The target is the molybdopterin synthase sulfur carrier subunit from Piscirickettsiaceae: MLNVLYFASFREVLGQAEEQLAAEYQTVNELLEALAQRGETWQQALRDNQNLQIAVNHDVAQRETTIKAGDEIAFFPPVTGG

The starting antibody Fv, with heavy (HC) and light (LC) chains each numbered sequentially: VH: QVQLQESGPGLVKPSETLSLTCTVSGFSNILAEDHWVRQAPGKGLEWLGVIDFFGNRLYNTPFTSRLTISVDTSKNQFSLKLSSVTAADTAVYYCARVALSTSSHWGQGTLVTVSS VL: EIVLTQSPDFQSVTPKEKVTITCRASQSVYTVLHWYQQKPDQSPKLLIKHVSTLLSGIPSRFSGSGSGTDFTLTINSLEAEDAATYYCQQTSSTLFTFGQGTKLEIK

Structure prediction before any mutation:
């Protein structure tokens, strides 16, 4: 199972703070594509968001980062200056 | 290691504003979130709300009109203001910092009594 | 709001016995459920995250199970130091909630 966490405005936009998903994805990008199948809100907030930031197990990650069962994946906006 | 300490007045008059500050020392993670939780005497834990590193806030429904949580990153502090208090707001107030639900650090708690 | 209901509210137990505490959610929280321990005059302490993952330093006599709406905390051989109040918590929804608590006392 993967633990997926949503931070900042993503929580209210997506209506969830955290969810658990089956570990059926090899990369963050595959996960993002699966989440995008839920609808336009998910597509715009995550997959198609050019400013999306990603962490895997507390480390900043990229869309091509590999993932496995037991991983914690966080989605958050860019840290703004000041 | 992370340590949290609540501070503020222990006695607040009805209809006034309860104000508390939590001072955090130790390592800070940008994915950490700061929570306020309270516990009325002899009762269970009640989640009040959260503020993240980005300044976004979520408040428990009964408190949306009375509660303000803020952060001062330069002092590594976050605060609670609860307006228009009544005796029902008497409780031990805890601050907590949580990162990816893998670490949870709590203050020791401070009793705030609402009494005339 | 997701309501978590624990059972029992109170239990008096003998050392070395197996103790089971249940938590029921008013709607599915999947596996996003955690267990806290609170000893008298102390702040809460996280024991178990995501149903069954023990935090570092937590004795192996503690275990958790369940999914969806029904969850269980088990203490396989109770120690005197385990006398405390236990709370379940969900962080699945945007509004986090705690169960009402289960107090364990030693006979």
């Amino acid at each position: 199972m993967l633990n997926v966490l949503y931070f900042a405005s993503f929580r209210e936009v997506l209506g969830q703070a955290e969810e658990q998903l089956a570990a059926e994805y090899q990369t963050v990008n595959e996960l993002l594509e699966a989440l995008a199948q839920r609808g336009e809100t998910w597509q715009q907030a995550l997959r198609d968001n050019q400013n999306l930031q990603i962490a895997v197990n507390h480390d900043v990650a990229q869309r091509e980062t590999t993932i496995k069962a037991g991983d914690e994946i966080a989605f958050f906006p860019p840290v703004t200056g000041g | 290691q992370v340590q949290l300490q609540e501070s503020g007045p222990g006695l607040v008059k009805p209809s006034e504003t309860l104000s508390l500050t939590c001072t955090v020392s130790g390592f800070s993670n940008i994915l950490a979130e700061d929570h306020w939780v309270r516990q009325a005497p002899g009762k269970g834990l009640e989640w009040l709300g959260v503020i993240d590193f980005f300044g976004n806030r979520l408040y428990n429904t009964p408190f949306t009109s009375r509660l303000t949580i803020s952060v001062d990153t330069s002092k590594n502090q976050f605060s609670l203001k609860l307006s228009s208090v009544t005796a029902a707001d008497t409780a031990v107030y805890y601050c907590a910092r949580v990162a990816l639900s893998t670490s949870s650090h709590w203050g020791q708690g401070t009793l705030v009594t609402v009494s005339s | 709001e997701i309501v978590l209901t624990q059972s029992p509210d109170f239990q008096s137990v003998t050392p070395k016995e197996k103790v089971t505490i249940t938590c029921r959610a008013s709607q599915s929280v999947y596996t996003v459920l955690h267990w806290y321990q609170q000893k008298p005059d102390q702040s809460p302490k996280l024991l178990i995250k995501h149903v069954s993952t023990l935090l570092s330093g937590i004795p192996s006599r503690f275990s958790g199970s369940g999914s969806g709406t029904d969850f269980t905390l088990t203490i396989n051989s109770l120690e005197a130091e385990d006398a405390a109040t236990y709370y379940c918590q969900q962080t699945s929804s945007t509004l986090f909630t705690f169960g009402q608590g289960t107090k364990l006392e030693i006979k």

All structures and outcomes here are computed predictions, not laboratory measurements.

Problem: Does LC T31->H/S92->M hurt binding?

Solution: Yes, predicted binding weakens. Originally, LC T31 hydrogen-bonds to target Q20, and LC S92 pairs backbones with target A17. The variant cannot be placed reliably. Methionine could keep a backbone bond, so losing threonine is a plausible cause.

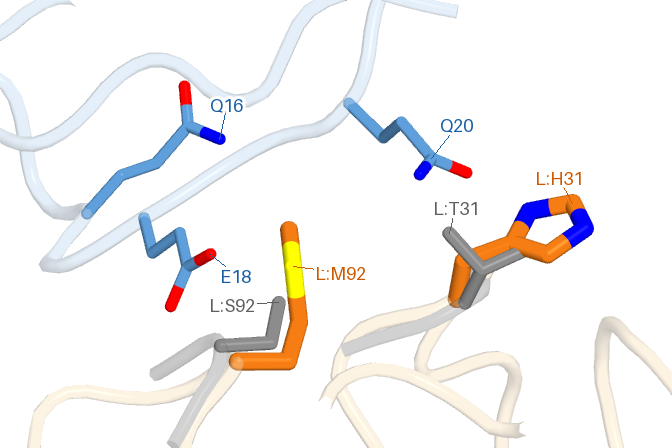
LC T31->H/S92->M overlaid on the earlier pose near target Q16, E18 and Q20, with old side chains gray, new ones orange and target residues blue. Throughout, dashed lines are the polar contacts of just the one model drawn; only those that persist from model to model count as bonds in the text.

Problem: How would you summarise the effect of HC L58->Y/HC L100->S/LC S92->Y?

Solution: Reduced binding is predicted. HC L58 rests against target R11 and E12, HC L100 against target L5, F7 and H58, and LC S92 bonds to target A17. With separate patches altered and the resulting pose uncertain, no single substitution can be blamed.

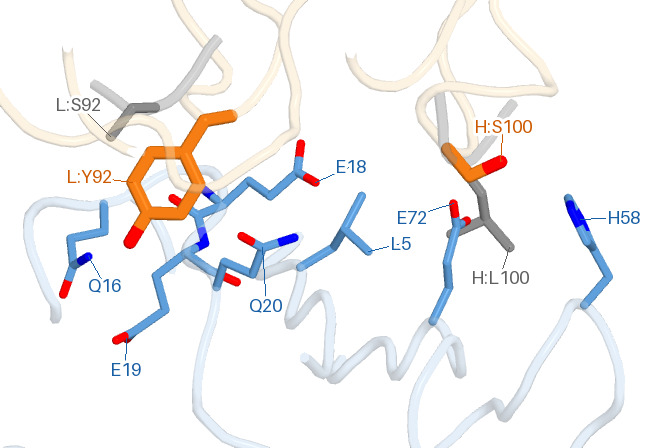
LC S92->Y and HC L100->S overlaid on the earlier pose near target L5, E19 and H58.

Problem: HC S101->H/LC H50->K: keep, cut, or indifferent?

Solution: Cut; modelled binding worsens. HC S101 only grazes the target, whereas LC H50 touches target N3 and hydrogen-bonds to E18. Flexible lysine may not reproduce the ring's fit, despite a suitable charge, though no dependable pose confirms this.

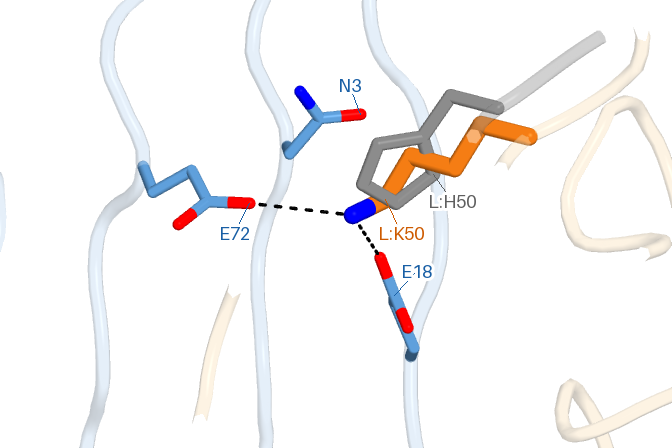
LC H50->K beside target N3, E18 and E72.

Problem: In short, what should we expect from HC F54->Q/L100->Y?

Solution: Little change in binding is expected. HC Q54 gives up phenylalanine's contact with target F76, keeps V79 and hydrogen-bonds to the P77 backbone. HC Y100 retains leucine's partners and adds target E72 and A74. Gains and losses may cancel, and neither substitution is kept.

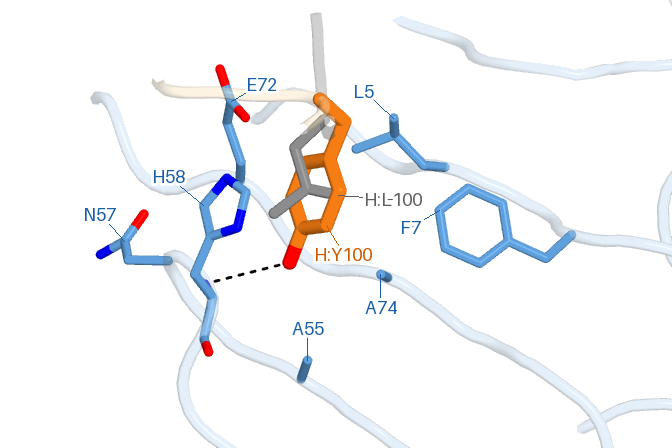
HC L100->Y among target L5, F7, H58, E72 and A74.

Problem: What happens when the binder carries HC N29->G/HC F53->I/LC T91->I?

Solution: Predicted binding deteriorates. Beforehand, HC N29 skims target H58, HC F53 leans on target V79, and LC T91 hydrogen-bonds to target E18. Isoleucine has no hydroxyl to offer that carboxylate, but without a trustworthy pose the cause stays open.

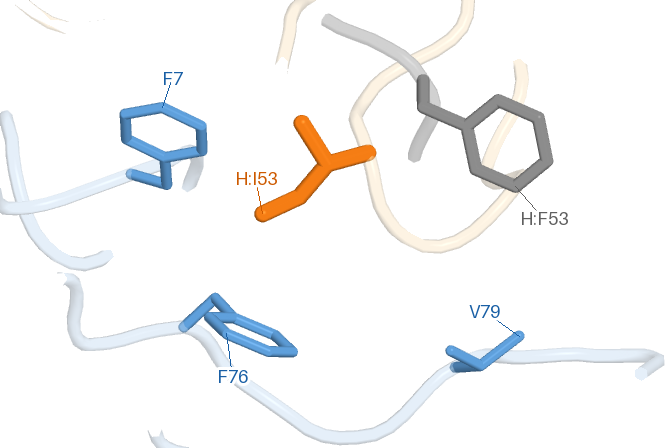
HC F53->I near target F7, F76 and V79.

Problem: Does HC F54->L/A99->T hurt binding?

Solution: No, computed binding is essentially unchanged, and the start stays. HC L54 still covers target F76, P77 and V79, suggesting that this nonpolar patch does not require an aromatic partner. HC T99 meets target H58 more fully than alanine does, while HC L31 loses target F7.

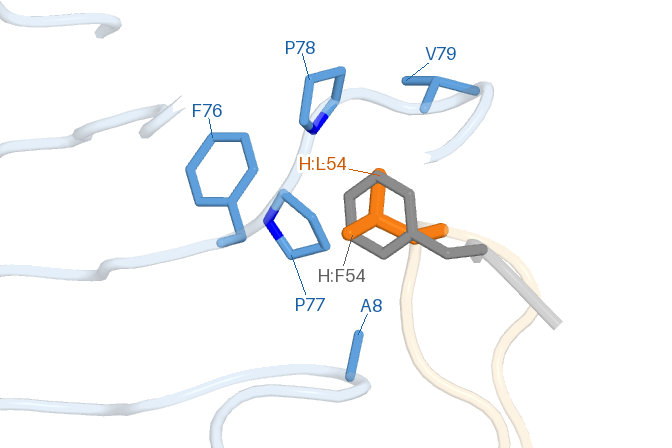
HC F54->L beside target A8, F76, P77 and V79.

Problem: What is the binding consequence of HC F53->G/L58->F?

Solution: Binding is predicted to be about the same, so neither is retained. Glycine at HC 53 gives up target V79, hinting that this contact is dispensable. HC F58 keeps leucine's contact with target R11 but not E12.

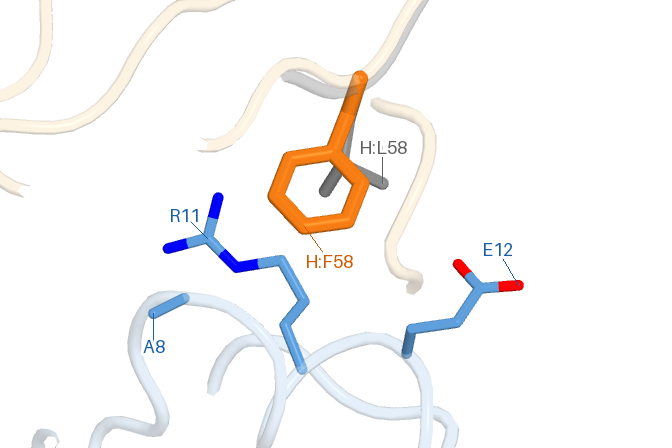
HC L58->F near target A8, R11 and E12.

Problem: What is the call on HC N29->S/HC N56->S/LC S92->L?

Solution: Indifferent; modelled binding is flat, and the start remains. HC S29 loses a faint contact with target H58, while HC S56 still touches target A8. LC L92 adds packing against target E19 and preserves the A17 bond, which needs only backbone atoms.

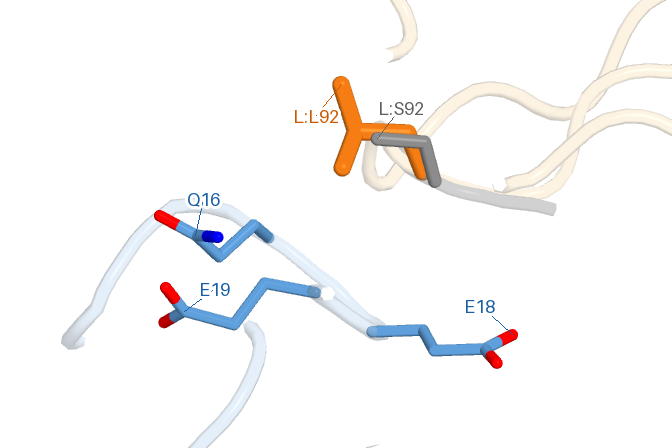
LC S92->L beside target Q16, E18 and E19.

Problem: Briefly, what is the expected effect of HC N56->A/L58->F?

Solution: It is expected to enhance binding, and becomes the best design so far. Both positions keep their partners: target A8 for HC A56, target R11 and E12 for HC F58. A methyl group plausibly suits the nonpolar alanine, while a ring can lie along the long charged side chains. Elsewhere, LC Y30 gains target E19, and LC S92 bonds to the target E18 backbone as LC T91 loses its bond to that residue. Neither substitution is tested alone.

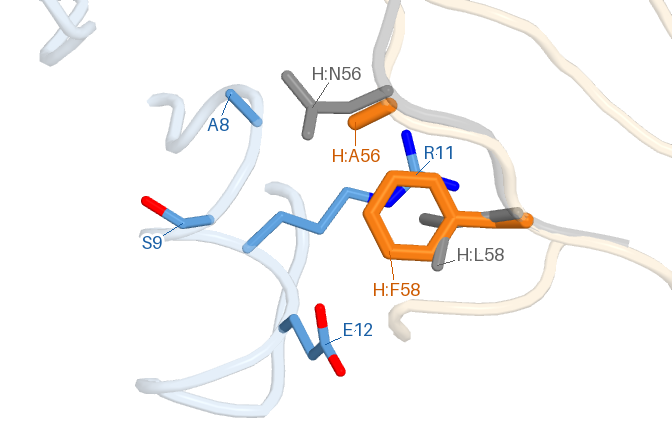
HC N56->A/L58->F near target A8, S9, R11 and E12.

Problem: What happens to binding with HC A56->S/HC L100->F/LC L95->P?

Solution: It is predicted to fall below the best design so far. HC S56 keeps target A8. HC F100 reaches target N57, E72 and A74 but loses F7. LC P95 drops a marginal contact with target R11, and neighbouring LC T94 loses its backbone bond to that arginine, perhaps because proline constrains the loop.

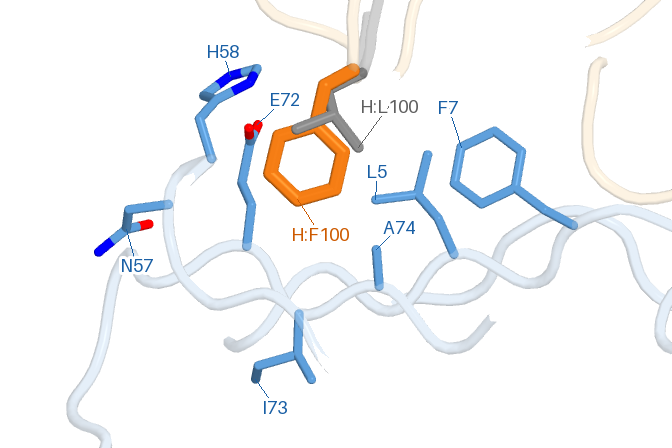
HC L100->F among target L5, F7, N57, H58 and E72.

Problem: Does HC F58->Y/HC L100->S/LC L95->P hurt binding?

Solution: Yes, predicted binding drops sharply. These substitutions add a hydroxyl to the ring against target R11 and E12, shrink the side chain against target L5, F7 and H58, and stiffen a loop near target R11. Each has already appeared in a losing combination, but no reliable pose emerges to separate their effects.

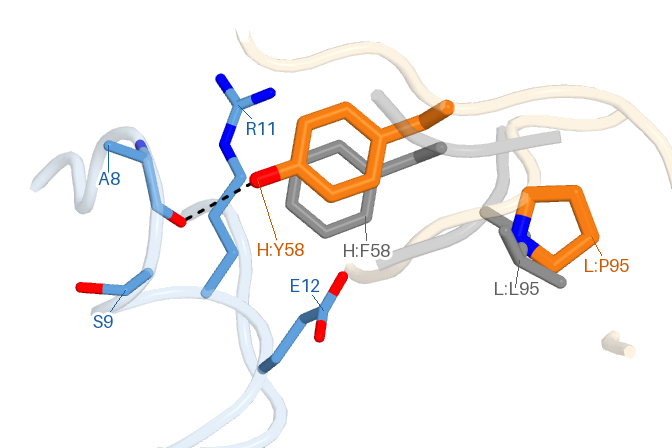
HC F58->Y and LC L95->P near target A8, R11 and E12.

Problem: How would you sum up HC N29->H/HC D52->Y/LC F96->W?

Solution: Greatly reduced binding is predicted. HC N29 only brushes target H58, but HC D52 hydrogen-bonds to the target A8 backbone and LC F96 sits against target R11 and A17. Larger rings might crowd these sites, although the variant's placement is too uncertain to tell.

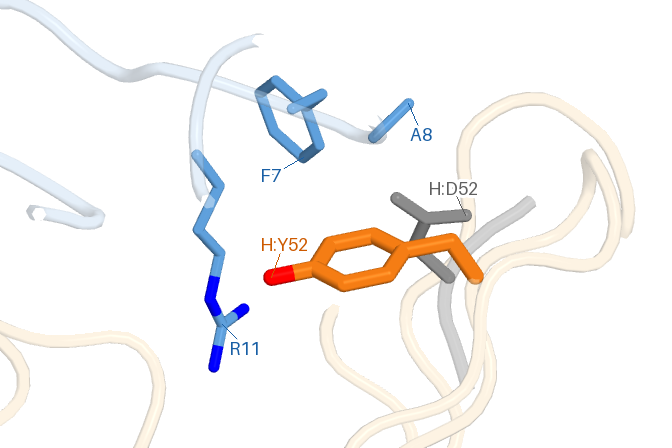
HC D52->Y overlaid on the earlier pose near target F7, A8 and R11.

Problem: HC I30->F/L100->P: keep, cut, or indifferent?

Solution: Keep; computed binding improves, making this the best design so far. HC I30 has no lasting contact, whereas phenylalanine reaches target H58 and F76, and HC L31 lets go of the latter. HC P100 holds target L5 but releases F7 and H58. The new aromatic packing may outweigh these losses, or proline may steady its loop.

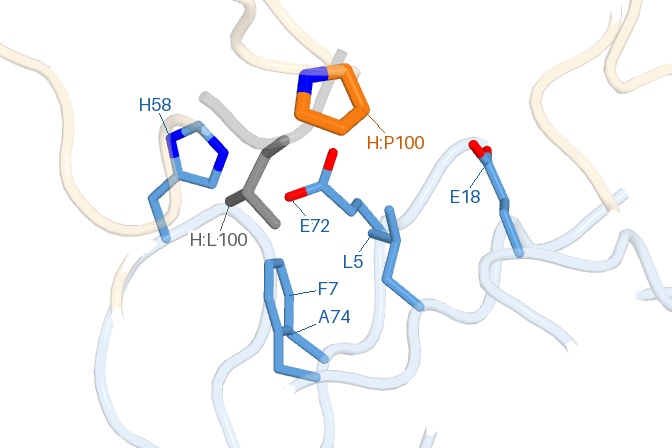
HC L100->P near target L5, F7, H58 and E72.

Problem: What should HC A56->W/S101->H do?

Solution: No appreciable effect on binding is expected, so neither carries forward. HC W56 extends beyond target A8 to S9 and E12. HC H101 keeps serine's hydrogen bond to target E72 but trades the one to H58 for packing. Touching more of the target brings no evident advantage here.

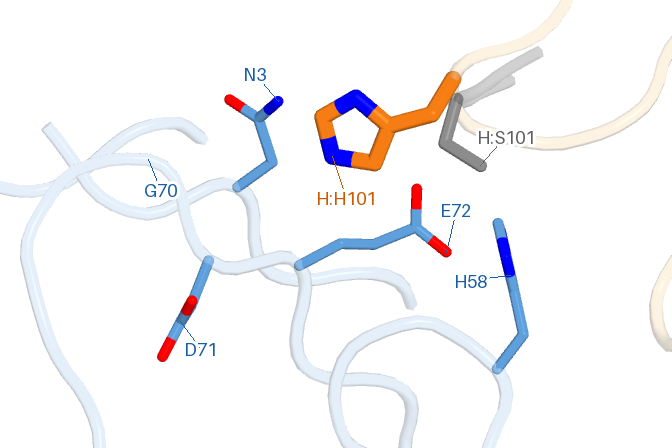
HC S101->H beside target N3, H58 and E72.

Problem: What happens when the binder carries HC F30->V/HC S101->G/LC T91->S?

Solution: Modelled binding deteriorates severely. HC V30 still touches target H58 but loses F76, and HC G101 forfeits the hydrogen bonds to target H58 and E72. LC S91 turns a light contact with target E18 into a hydrogen bond, while LC S92 loses its bonds there. The missing heavy-chain ring and hydroxyl are both plausible causes.

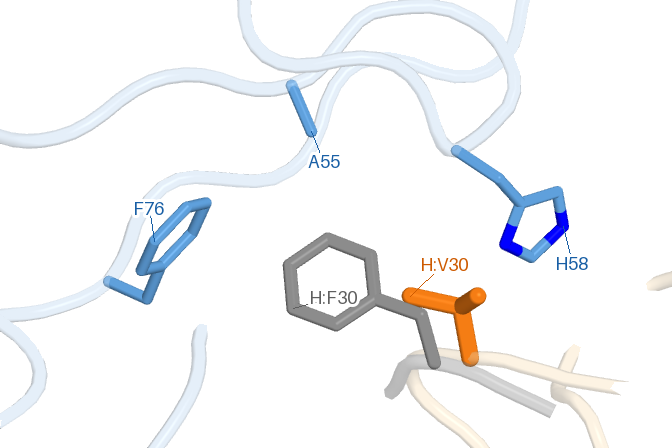
HC F30->V near target A55, H58 and F76.

Problem: Does HC F30->Y/E33->M/S101->Y hurt binding?

Solution: Yes, the predicted loss is large. HC Y30 merely skims target H58 and F76. HC M33 still touches target F7 and R11 but, being neutral, cannot keep glutamate's salt bridge to the arginine. HC Y101 lies against target N57, H58 and E72 without serine's bond to H58. Looser packing and lost polar pairing may both contribute.

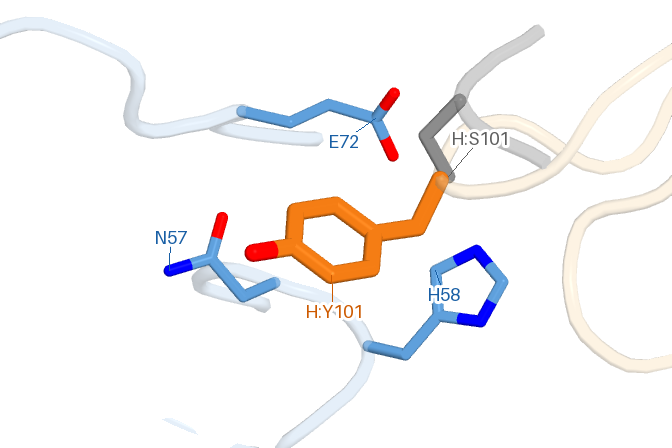
HC S101->Y beside target N57, H58 and E72.

Problem: What is the binding consequence of HC P100->S/LC Y30->G/LC S92->N?

Solution: Enhanced binding is predicted, and all three are kept. HC S100 retains target L5 and adds a hydrogen bond to E72. LC G30 gives up target E19, while LC N92 adds a hydrogen bond to target Q16 and still engages the A17 and E18 backbone. HC L31 also regains target F76. The new polar bonds may explain the gain. Serine at HC 100 also appears in two losing variants, so its value seems to depend on its company.

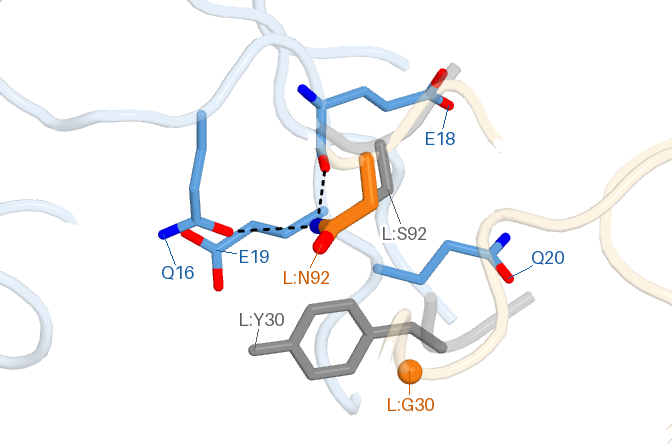
LC Y30->G/S92->N near target Q16, E18, E19 and Q20.

The best design overall carries HC I30->F/N56->A/L58->F/L100->S and LC Y30->G/S92->N, and is predicted to bind far better than the start: VH: QVQLQESGPGLVKPSETLSLTCTVSGFSNFLAEDHWVRQAPGKGLEWLGVIDFFGARFYNTPFTSRLTISVDTSKNQFSLKLSSVTAADTAVYYCARVASSTSSHWGQGTLVTVSS VL: EIVLTQSPDFQSVTPKEKVTITCRASQSVGTVLHWYQQKPDQSPKLLIKHVSTLLSGIPSRFSGSGSGTDFTLTINSLEAEDAATYYCQQTNSTLFTFGQGTKLEIK

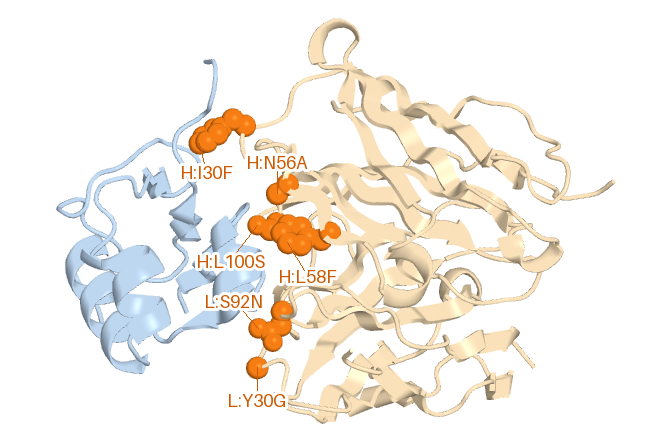
The whole final complex, with the target pale blue, the binder pale orange and side chains that differ from the start as orange spheres.

The predictions favor nonpolar cover over target F7, A8, F76, P77 and V79, supplied by HC F30, L31, F54 and A56, with HC F58 lying along target R11 and E12. HC 54 and 56 tolerate varied side chains, and the HC F53 and LC Y30 rings appear dispensable.

Around that patch, they favor matched polar partners: acidic HC E33 for target R11, HC D52 for the target A8 backbone, and small hydroxyl-bearing residues at HC 100 and 101 for target E72. LC T31, H50, T91, N92 and T94 provide hydrogen bonds along target G15 to Q20, with LC V32 and F96 adding packing.

They disfavor combinations that remove the salt bridge, replace HC F30 and S101 together, or disturb LC T31 or H50. Tyrosine at HC 52 or 58, proline at LC 95 and tryptophan at LC 96 also appear only in losing variants, although always alongside other substitutions.